Mutating a nanobody against a nucleotidyltransferase domain protein

The target, a nucleotidyltransferase domain-containing protein from Bacteroidota: MNNIISSNIEKIRLFFEMHKIERAFIFGSAVTGEFNEESDLDFLVRFQPDLDPLEKGELWWNLHDKLRDFFNREIDIVTENSLKNPYFIEELNETKELIYEKQD

The binder, a nanobody, in its starting form: DVQLVESGGGLVQPGGSLRLSCAASGRTFSLDVMGWFRQAPGKEREFIGAILVDGGPKYYALSEYGRFTISRDNSKNTLYLQMNSLRPEDTAVYYCAASETLPGKDVLAYDYWGQGTLVTVSS

This is the structural model for those sequences.
Amino acid sequence: MNNIISSNIEKIRLFFEMHKIERAFIFGSAVTGEFNEESDLDFLVRFQPDLDPLEKGELWWNLHDKLRDFFNREIDIVTENSLKNPYFIEELNETKELIYEKQD
Amino acid sequence: DVQLVESGGGLVQPGGSLRLSCAASGRTFSLDVMGWFRQAPGKEREFIGAILVDGGPKYYALSEYGRFTISRDNSKNTLYLQMNSLRPEDTAVYYCAASETLPGKDVLAYDYWGQGTLVTVSS
């Protein structure tokens, strides 16, 4: 797990819990080791079920803003149900690391 | 299904302004996000910004696109890109995109695309 994530894992997990995330991965350069101070942080997330689309969208934007302010860098957040392109799925499957999963 | 049709592209002088439109039709009630991308010759298609379909007037755009604003007319299912202080490097094909999910800025995660409208900024 990349040091920027592991050093802040408790705060990151709190952000996800506060934004109704069921599970989250990091992917991309933060996993591959090509990460630098100008690299984006890329998150793949699943929201809890039964959220209406407007609430989910507002949580998504607020989570994005919170993470950007916390890390002081560009953040990308993509939902699991947005994964349809086979090349994108392959990239994610090769690089993703689980960082949060809500426990029942 | 959703259909997206861009319009408003053309030739404009440096420093000028242009407003692009994207008309959405079909099952537009299922959309969560609409956004704008562009592709300059020889470059990858890049994200400009997006708006939540039901989220009121708020939109997100990358900081390098501060000269651009995004809005939507709910009554006409039309997305707009207002471009001001245009520069030659803004020359590109501009694409409207939409998703039934929350794809962020990831080109490969958007479900629906228009055919694009060409903007040329040249004296």

The site on the target includes a helix bearing Trp60 and Trp61, an acidic cluster of Asp40, Asp42, Glu74 and Asp76, and a stretch from Thr79 to Phe88. The nanobody meets the helix mainly with CDR2 and framework Tyr60, and the rest mainly with CDR3. Numbering is sequential along each chain, without an antibody scheme. All structures and effects here come from computational prediction, not measurement.

1. K105R changes a CDR3 lysine that forms salt bridges with target Asp40 and Glu74 and a backbone hydrogen bond to Asp76. Predicted affinity falls sharply, and the starting sequence remains the working design. The variant has no reliable pose. Since the charge is preserved, arginine's broader head may simply not fit.

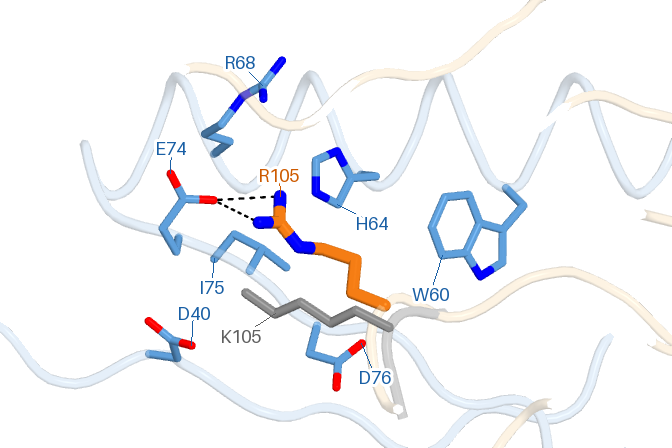
K105R, with the old side chain gray and the new one orange, beside target Asp40, Glu74 and Asp76 in blue. Throughout, dashed lines are the polar contacts of just the one model drawn; the text counts only contacts that most of the models share.

2. A109L enlarges a CDR3 alanine that rests on target Ser82 and Phe88. The mutation is computed to be favorable and enters the working design. Leucine keeps both contacts and reaches target Val78, probably filling hydrophobic space that alanine leaves open. Binder Ala50 and Tyr60 also gain contacts with target Trp61 and Arg68, respectively.

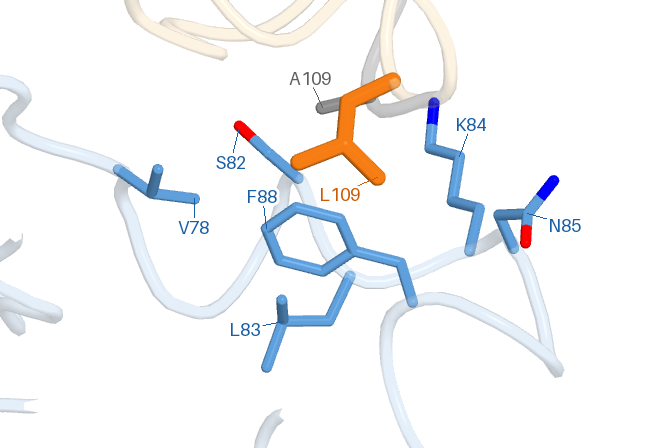
A109L beside target Val78, Ser82 and Phe88.

3. D106V replaces a CDR3 aspartate lying against target Phe88 and near the like charge of target Asp76. By the model, this variant is much less likely to bind. No dependable pose emerges, and the contacts do not explain why removing an apparent repulsion costs so much.

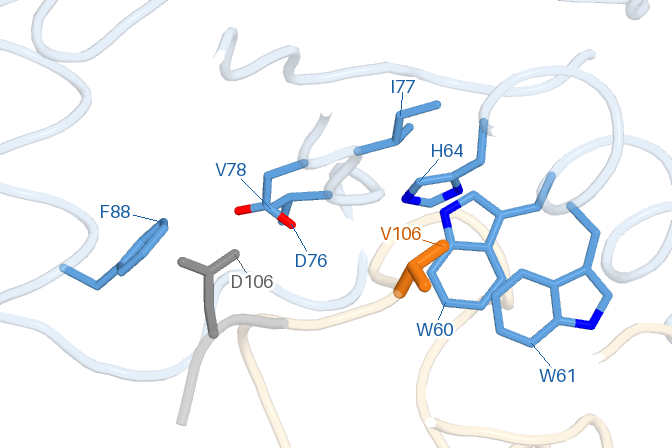
D106V, overlaid on the earlier pose, near target Asp76 and Phe88.

4. A50Y, I51L, K58V and L109S come together. In CDR2, Ala50 contacts target Trp61, Ile51 grazes it, and Lys58 pairs with target Asp65; in CDR3, Leu109 covers target Val78, Ser82 and Phe88. The set is computed to be strongly unfavorable. The binder cannot be placed reliably. Lost charge pairing and hydrophobic packing are plausible causes, but no single mutation can be blamed.

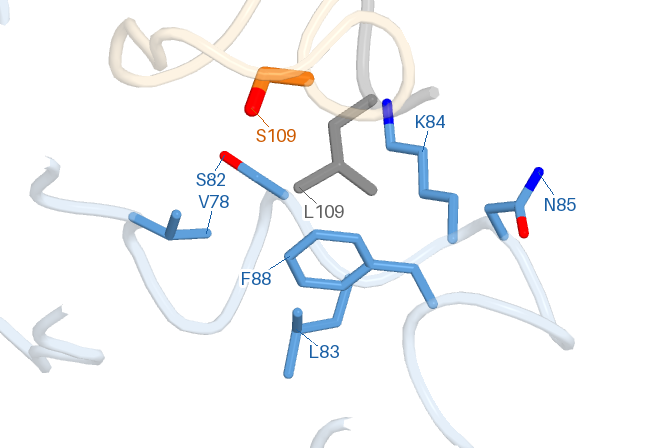
L109S, overlaid on the earlier pose, near target Val78, Ser82 and Phe88.

5. T101A, L102K, D106S and L109I all alter CDR3. Binder Thr101 hydrogen-bonds to target Ser82, binder Leu102 lies on target Trp60 and Thr79, and the other two residues touch target Phe88. Predicted affinity falls steeply, with no trustworthy pose. Placing a charge where leucine packed may contribute, though the four effects cannot be separated.

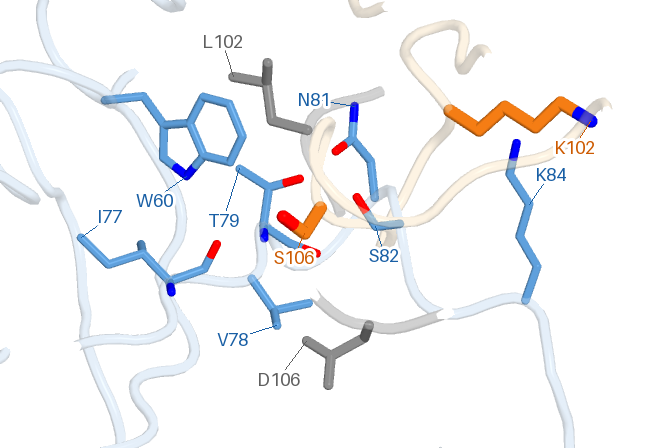
L102K and D106S, overlaid on the earlier pose, near target Trp60, Thr79 and Ser82.

6. L102Q alone changes the leucine that contacts target Lys56, Trp60 and Thr79 while its backbone hydrogen-bonds to Thr79 and Ser82. The computed effect is highly unfavorable, and the binding geometry becomes uncertain. A polar amide is probably a poor substitute for hydrocarbon against the tryptophan ring.

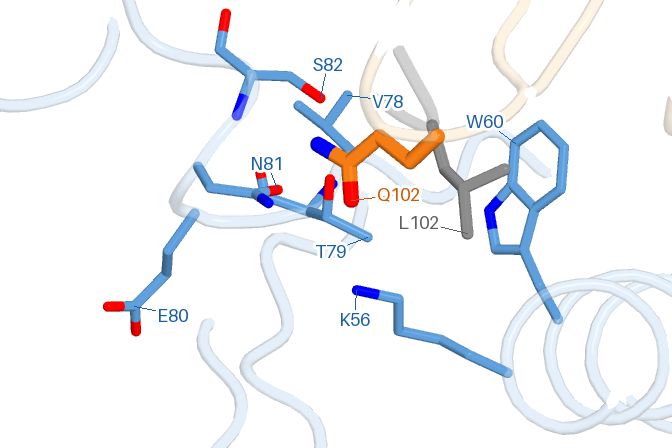
L102Q, overlaid on the earlier pose, near target Lys56, Trp60 and Thr79.

7. L109V shortens the binder side chain lying on target Val78, Ser82 and Phe88. The model makes binding far less likely and settles on no clear pose. Size alone cannot be the reason, because the smaller alanine is tolerated. Valine's branching next to the backbone may distort the loop.

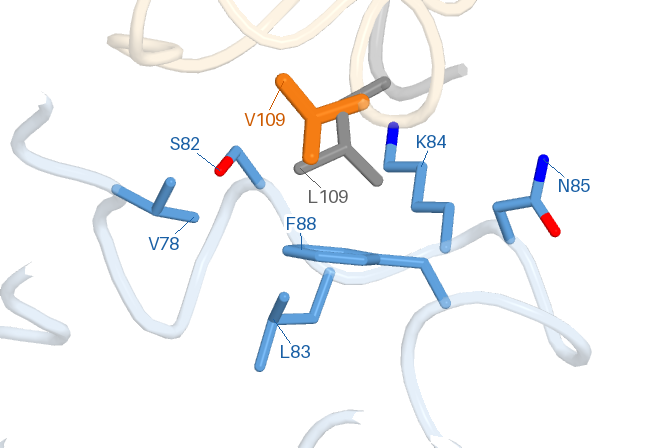
L109V beside target Val78, Ser82 and Phe88.

8. P103S replaces a CDR3 proline that only brushes target Asp76, Ile77, Val78 and Ser82. Predicted affinity falls a long way, leaving no reliable complex to inspect. Proline restricts the backbone, so its role may be to hold neighboring binder Leu102 and Lys105 in position.

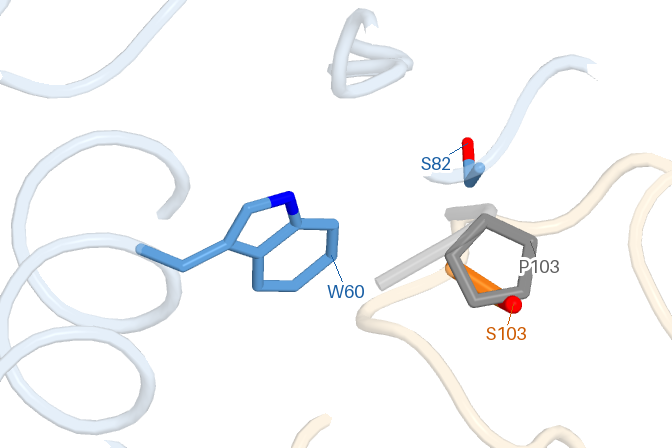
P103S near target Trp60 and Ser82.

9. V33M, I51L, G104L and K105Y span all three CDRs. Binder Val33 has no steady contact, Ile51 and Gly104 touch the target lightly, and Lys105 engages target Asp40 and Asp76. The combination is computed to be very unfavorable, with no well-defined pose. Losing the lysine's charge or crowding the glycine's position could each be responsible.

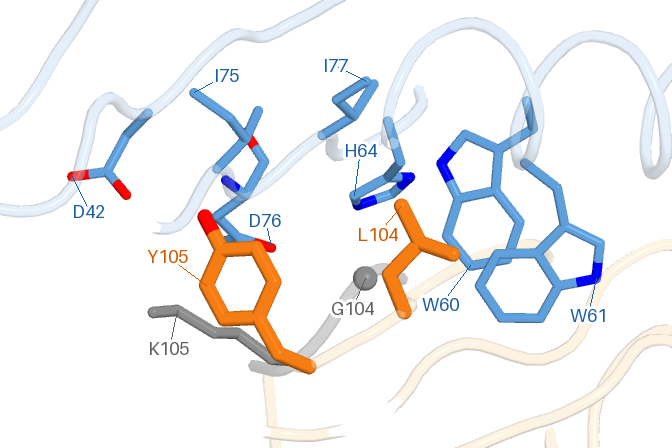
K105Y and G104L, overlaid on the earlier pose, near target Trp60, Ile75 and Asp76.

10. G55L adds a side chain to a CDR2 glycine that just reaches target Leu54. Predicted affinity rises, and the mutation joins A109L in the working design. The leucine lies against target Gly57 and Glu58, probably using the room that a glycine leaves on a helix surface. Binder Asp54 and Tyr60 gain contacts with target Leu54 and Trp60, respectively, while binder Ala50 and Leu109 lose theirs with target Trp61 and Val78.

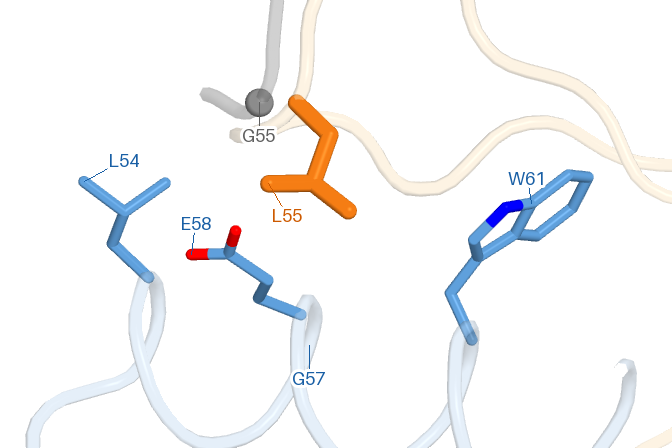
G55L beside target Leu54, Gly57, Glu58 and Trp61.

11. G104L makes the same substitution in CDR3, where the glycine skims target Trp60, Asp76 and Ile77. This variant is far less likely to bind, by the model, and has no convincing pose. The loop may need glycine's backbone freedom, or there may be no space for a side chain.

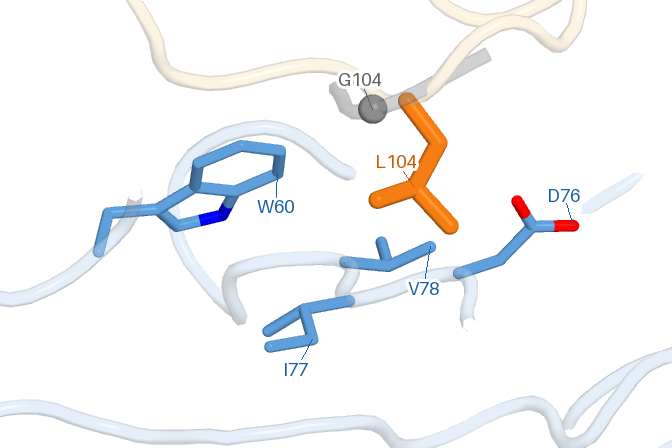
G104L beside target Trp60, Asp76 and Ile77.

12. D54L replaces the CDR2 aspartate that rests against target Leu54. The mutation is computed to be unfavorable. The leucine adds a contact with target Pro53, and a few others appear elsewhere, but binder Thr101 loses its hydrogen bond to target Ser82, and binder Leu102 its backbone pairing with target Thr79. Those losses probably outweigh the gains.

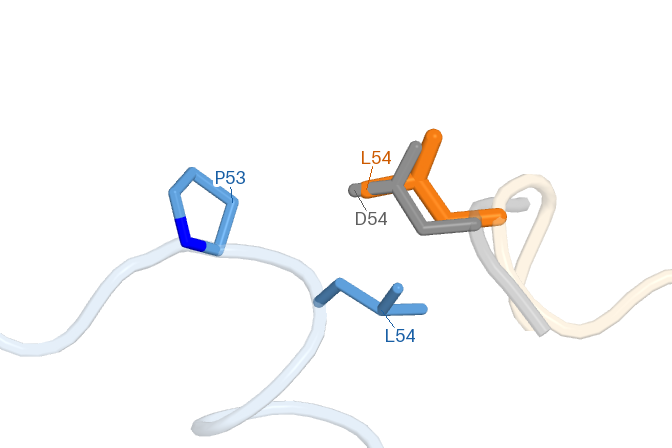
D54L beside target Pro53 and Leu54.

13. V53W, D54I, D106R and V107A alter CDR2 and CDR3. Neither valine has a steady contact; binder Asp54 touches target Leu54, and binder Asp106 sits by target Phe88 and Asp76. Predicted affinity rises, and all four mutations pass into the working design. Binder Arg106 forms salt bridges with target Asp42 and Asp76 and lies against target Phe27 and Phe88. Binder Ile54 meets target Pro53, while Trp53 and Ala107 on the binder find no steady partner. Turning repulsion into attraction is the likeliest explanation, although no variant tests D106R alone.

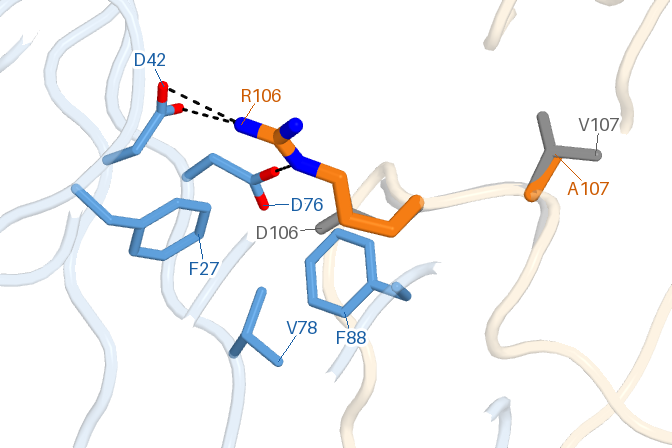
D106R and V107A with target Phe27, Asp42, Asp76 and Phe88.

14. P103I changes the CDR3 proline, still in light contact with target Asp76, Ile77, Val78 and Ser82. The effect is computed to be strongly unfavorable. Isoleucine also makes only glancing contacts, while binder Thr101 loses its hydrogen bond to target Ser82 and binder Leu102 loses both packing and backbone pairing with target Thr79. Together with P103S, this suggests that proline sets the loop's shape.

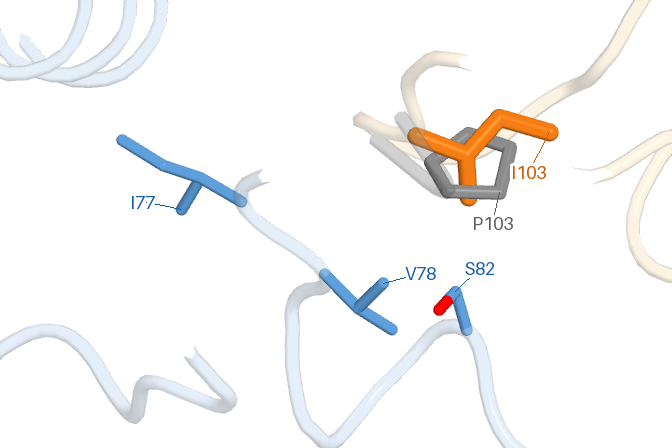
P103I beside target Ile77, Val78 and Ser82.

15. I54Y puts an aromatic ring in place of the CDR2 isoleucine touching target Pro53. Binding becomes less likely, by the model. Tyrosine merely grazes target Leu54, and binder Leu55 loses contact with target Glu58, so the ring may be too bulky to settle against the helix.

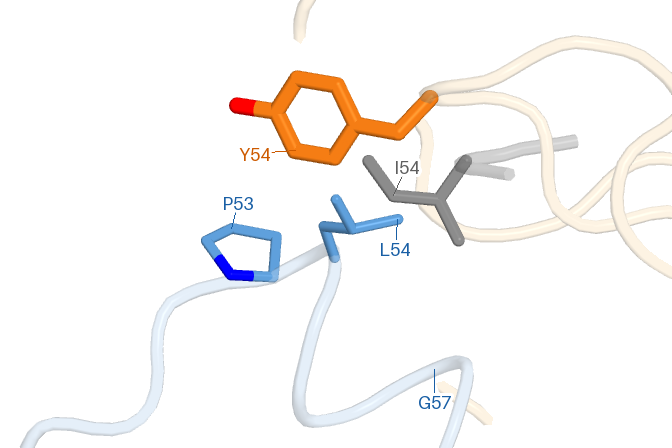
I54Y beside target Pro53, Leu54 and Gly57.

16. L52R, L102S, K105G and L108R are made together. Binder Leu52 lies on target Trp60 and Trp61, Leu102 on target Trp60 and Thr79, Lys105 bridges target Asp40 and Glu74, and Leu108 brushes target Asn85. Predicted affinity falls drastically, and no credible pose remains. Removing hydrophobic contacts and salt bridges at once probably explains this, but each mutation's share is unknown.

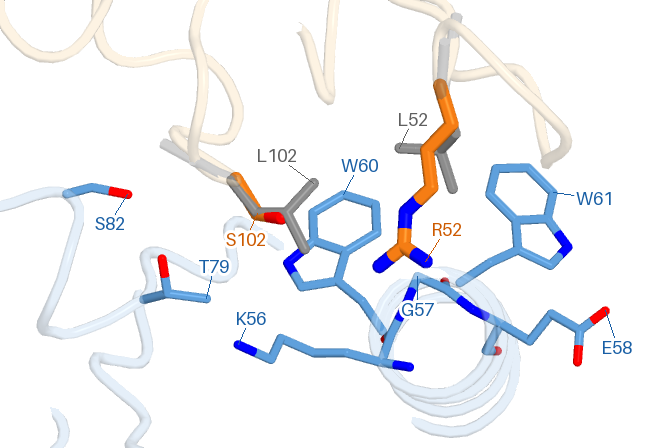
L102S and L52R, overlaid on the earlier pose, near target Trp60, Trp61 and Thr79.

The best design is variant 13, carrying V53W, D54I, G55L, D106R, V107A and A109L. Its predicted affinity is far above that of the start, and its interface is modelled with confidence.

Its sequence: DVQLVESGGGLVQPGGSLRLSCAASGRTFSLDVMGWFRQAPGKEREFIGAILWILGPKYYALSEYGRFTISRDNSKNTLYLQMNSLRPEDTAVYYCAASETLPGKRALLYDYWGQGTLVTVSS

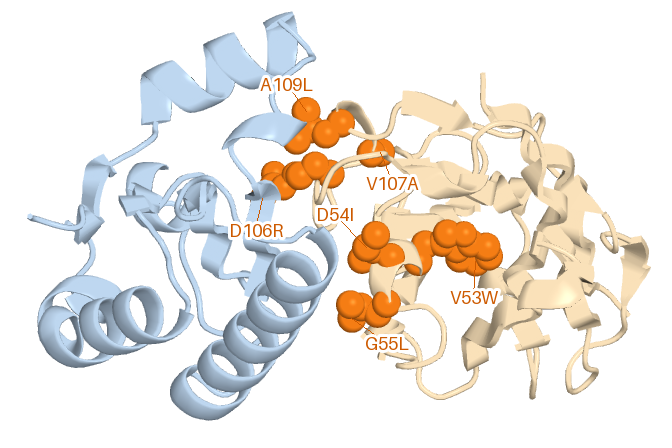
The whole final complex, with the target pale blue, the binder pale orange and side chains that differ from the start as orange spheres.

Against this target, the predictions favor positive CDR3 side chains facing the acidic cluster: lysine specifically at binder position 105 and, judging from a combined variant, arginine at 106. They favor leucines on the nearby packing surfaces, with binder position 102 on target Trp60, 109 on target Phe88 and 55 on the helix. Binder Leu52 and Ile54 add helix contacts in the best design, while binder Thr101 hydrogen-bonds to target Ser82 and binder Asp111 pairs with target Lys84.

The predictions also favor keeping binder Pro103 and Gly104, which touch little but probably shape CDR3 for backbone pairing with target Thr79. On the binder, they argue against a polar side chain at 102, bulk at 104, valine at 106 or 109, and leucine or tyrosine at 54.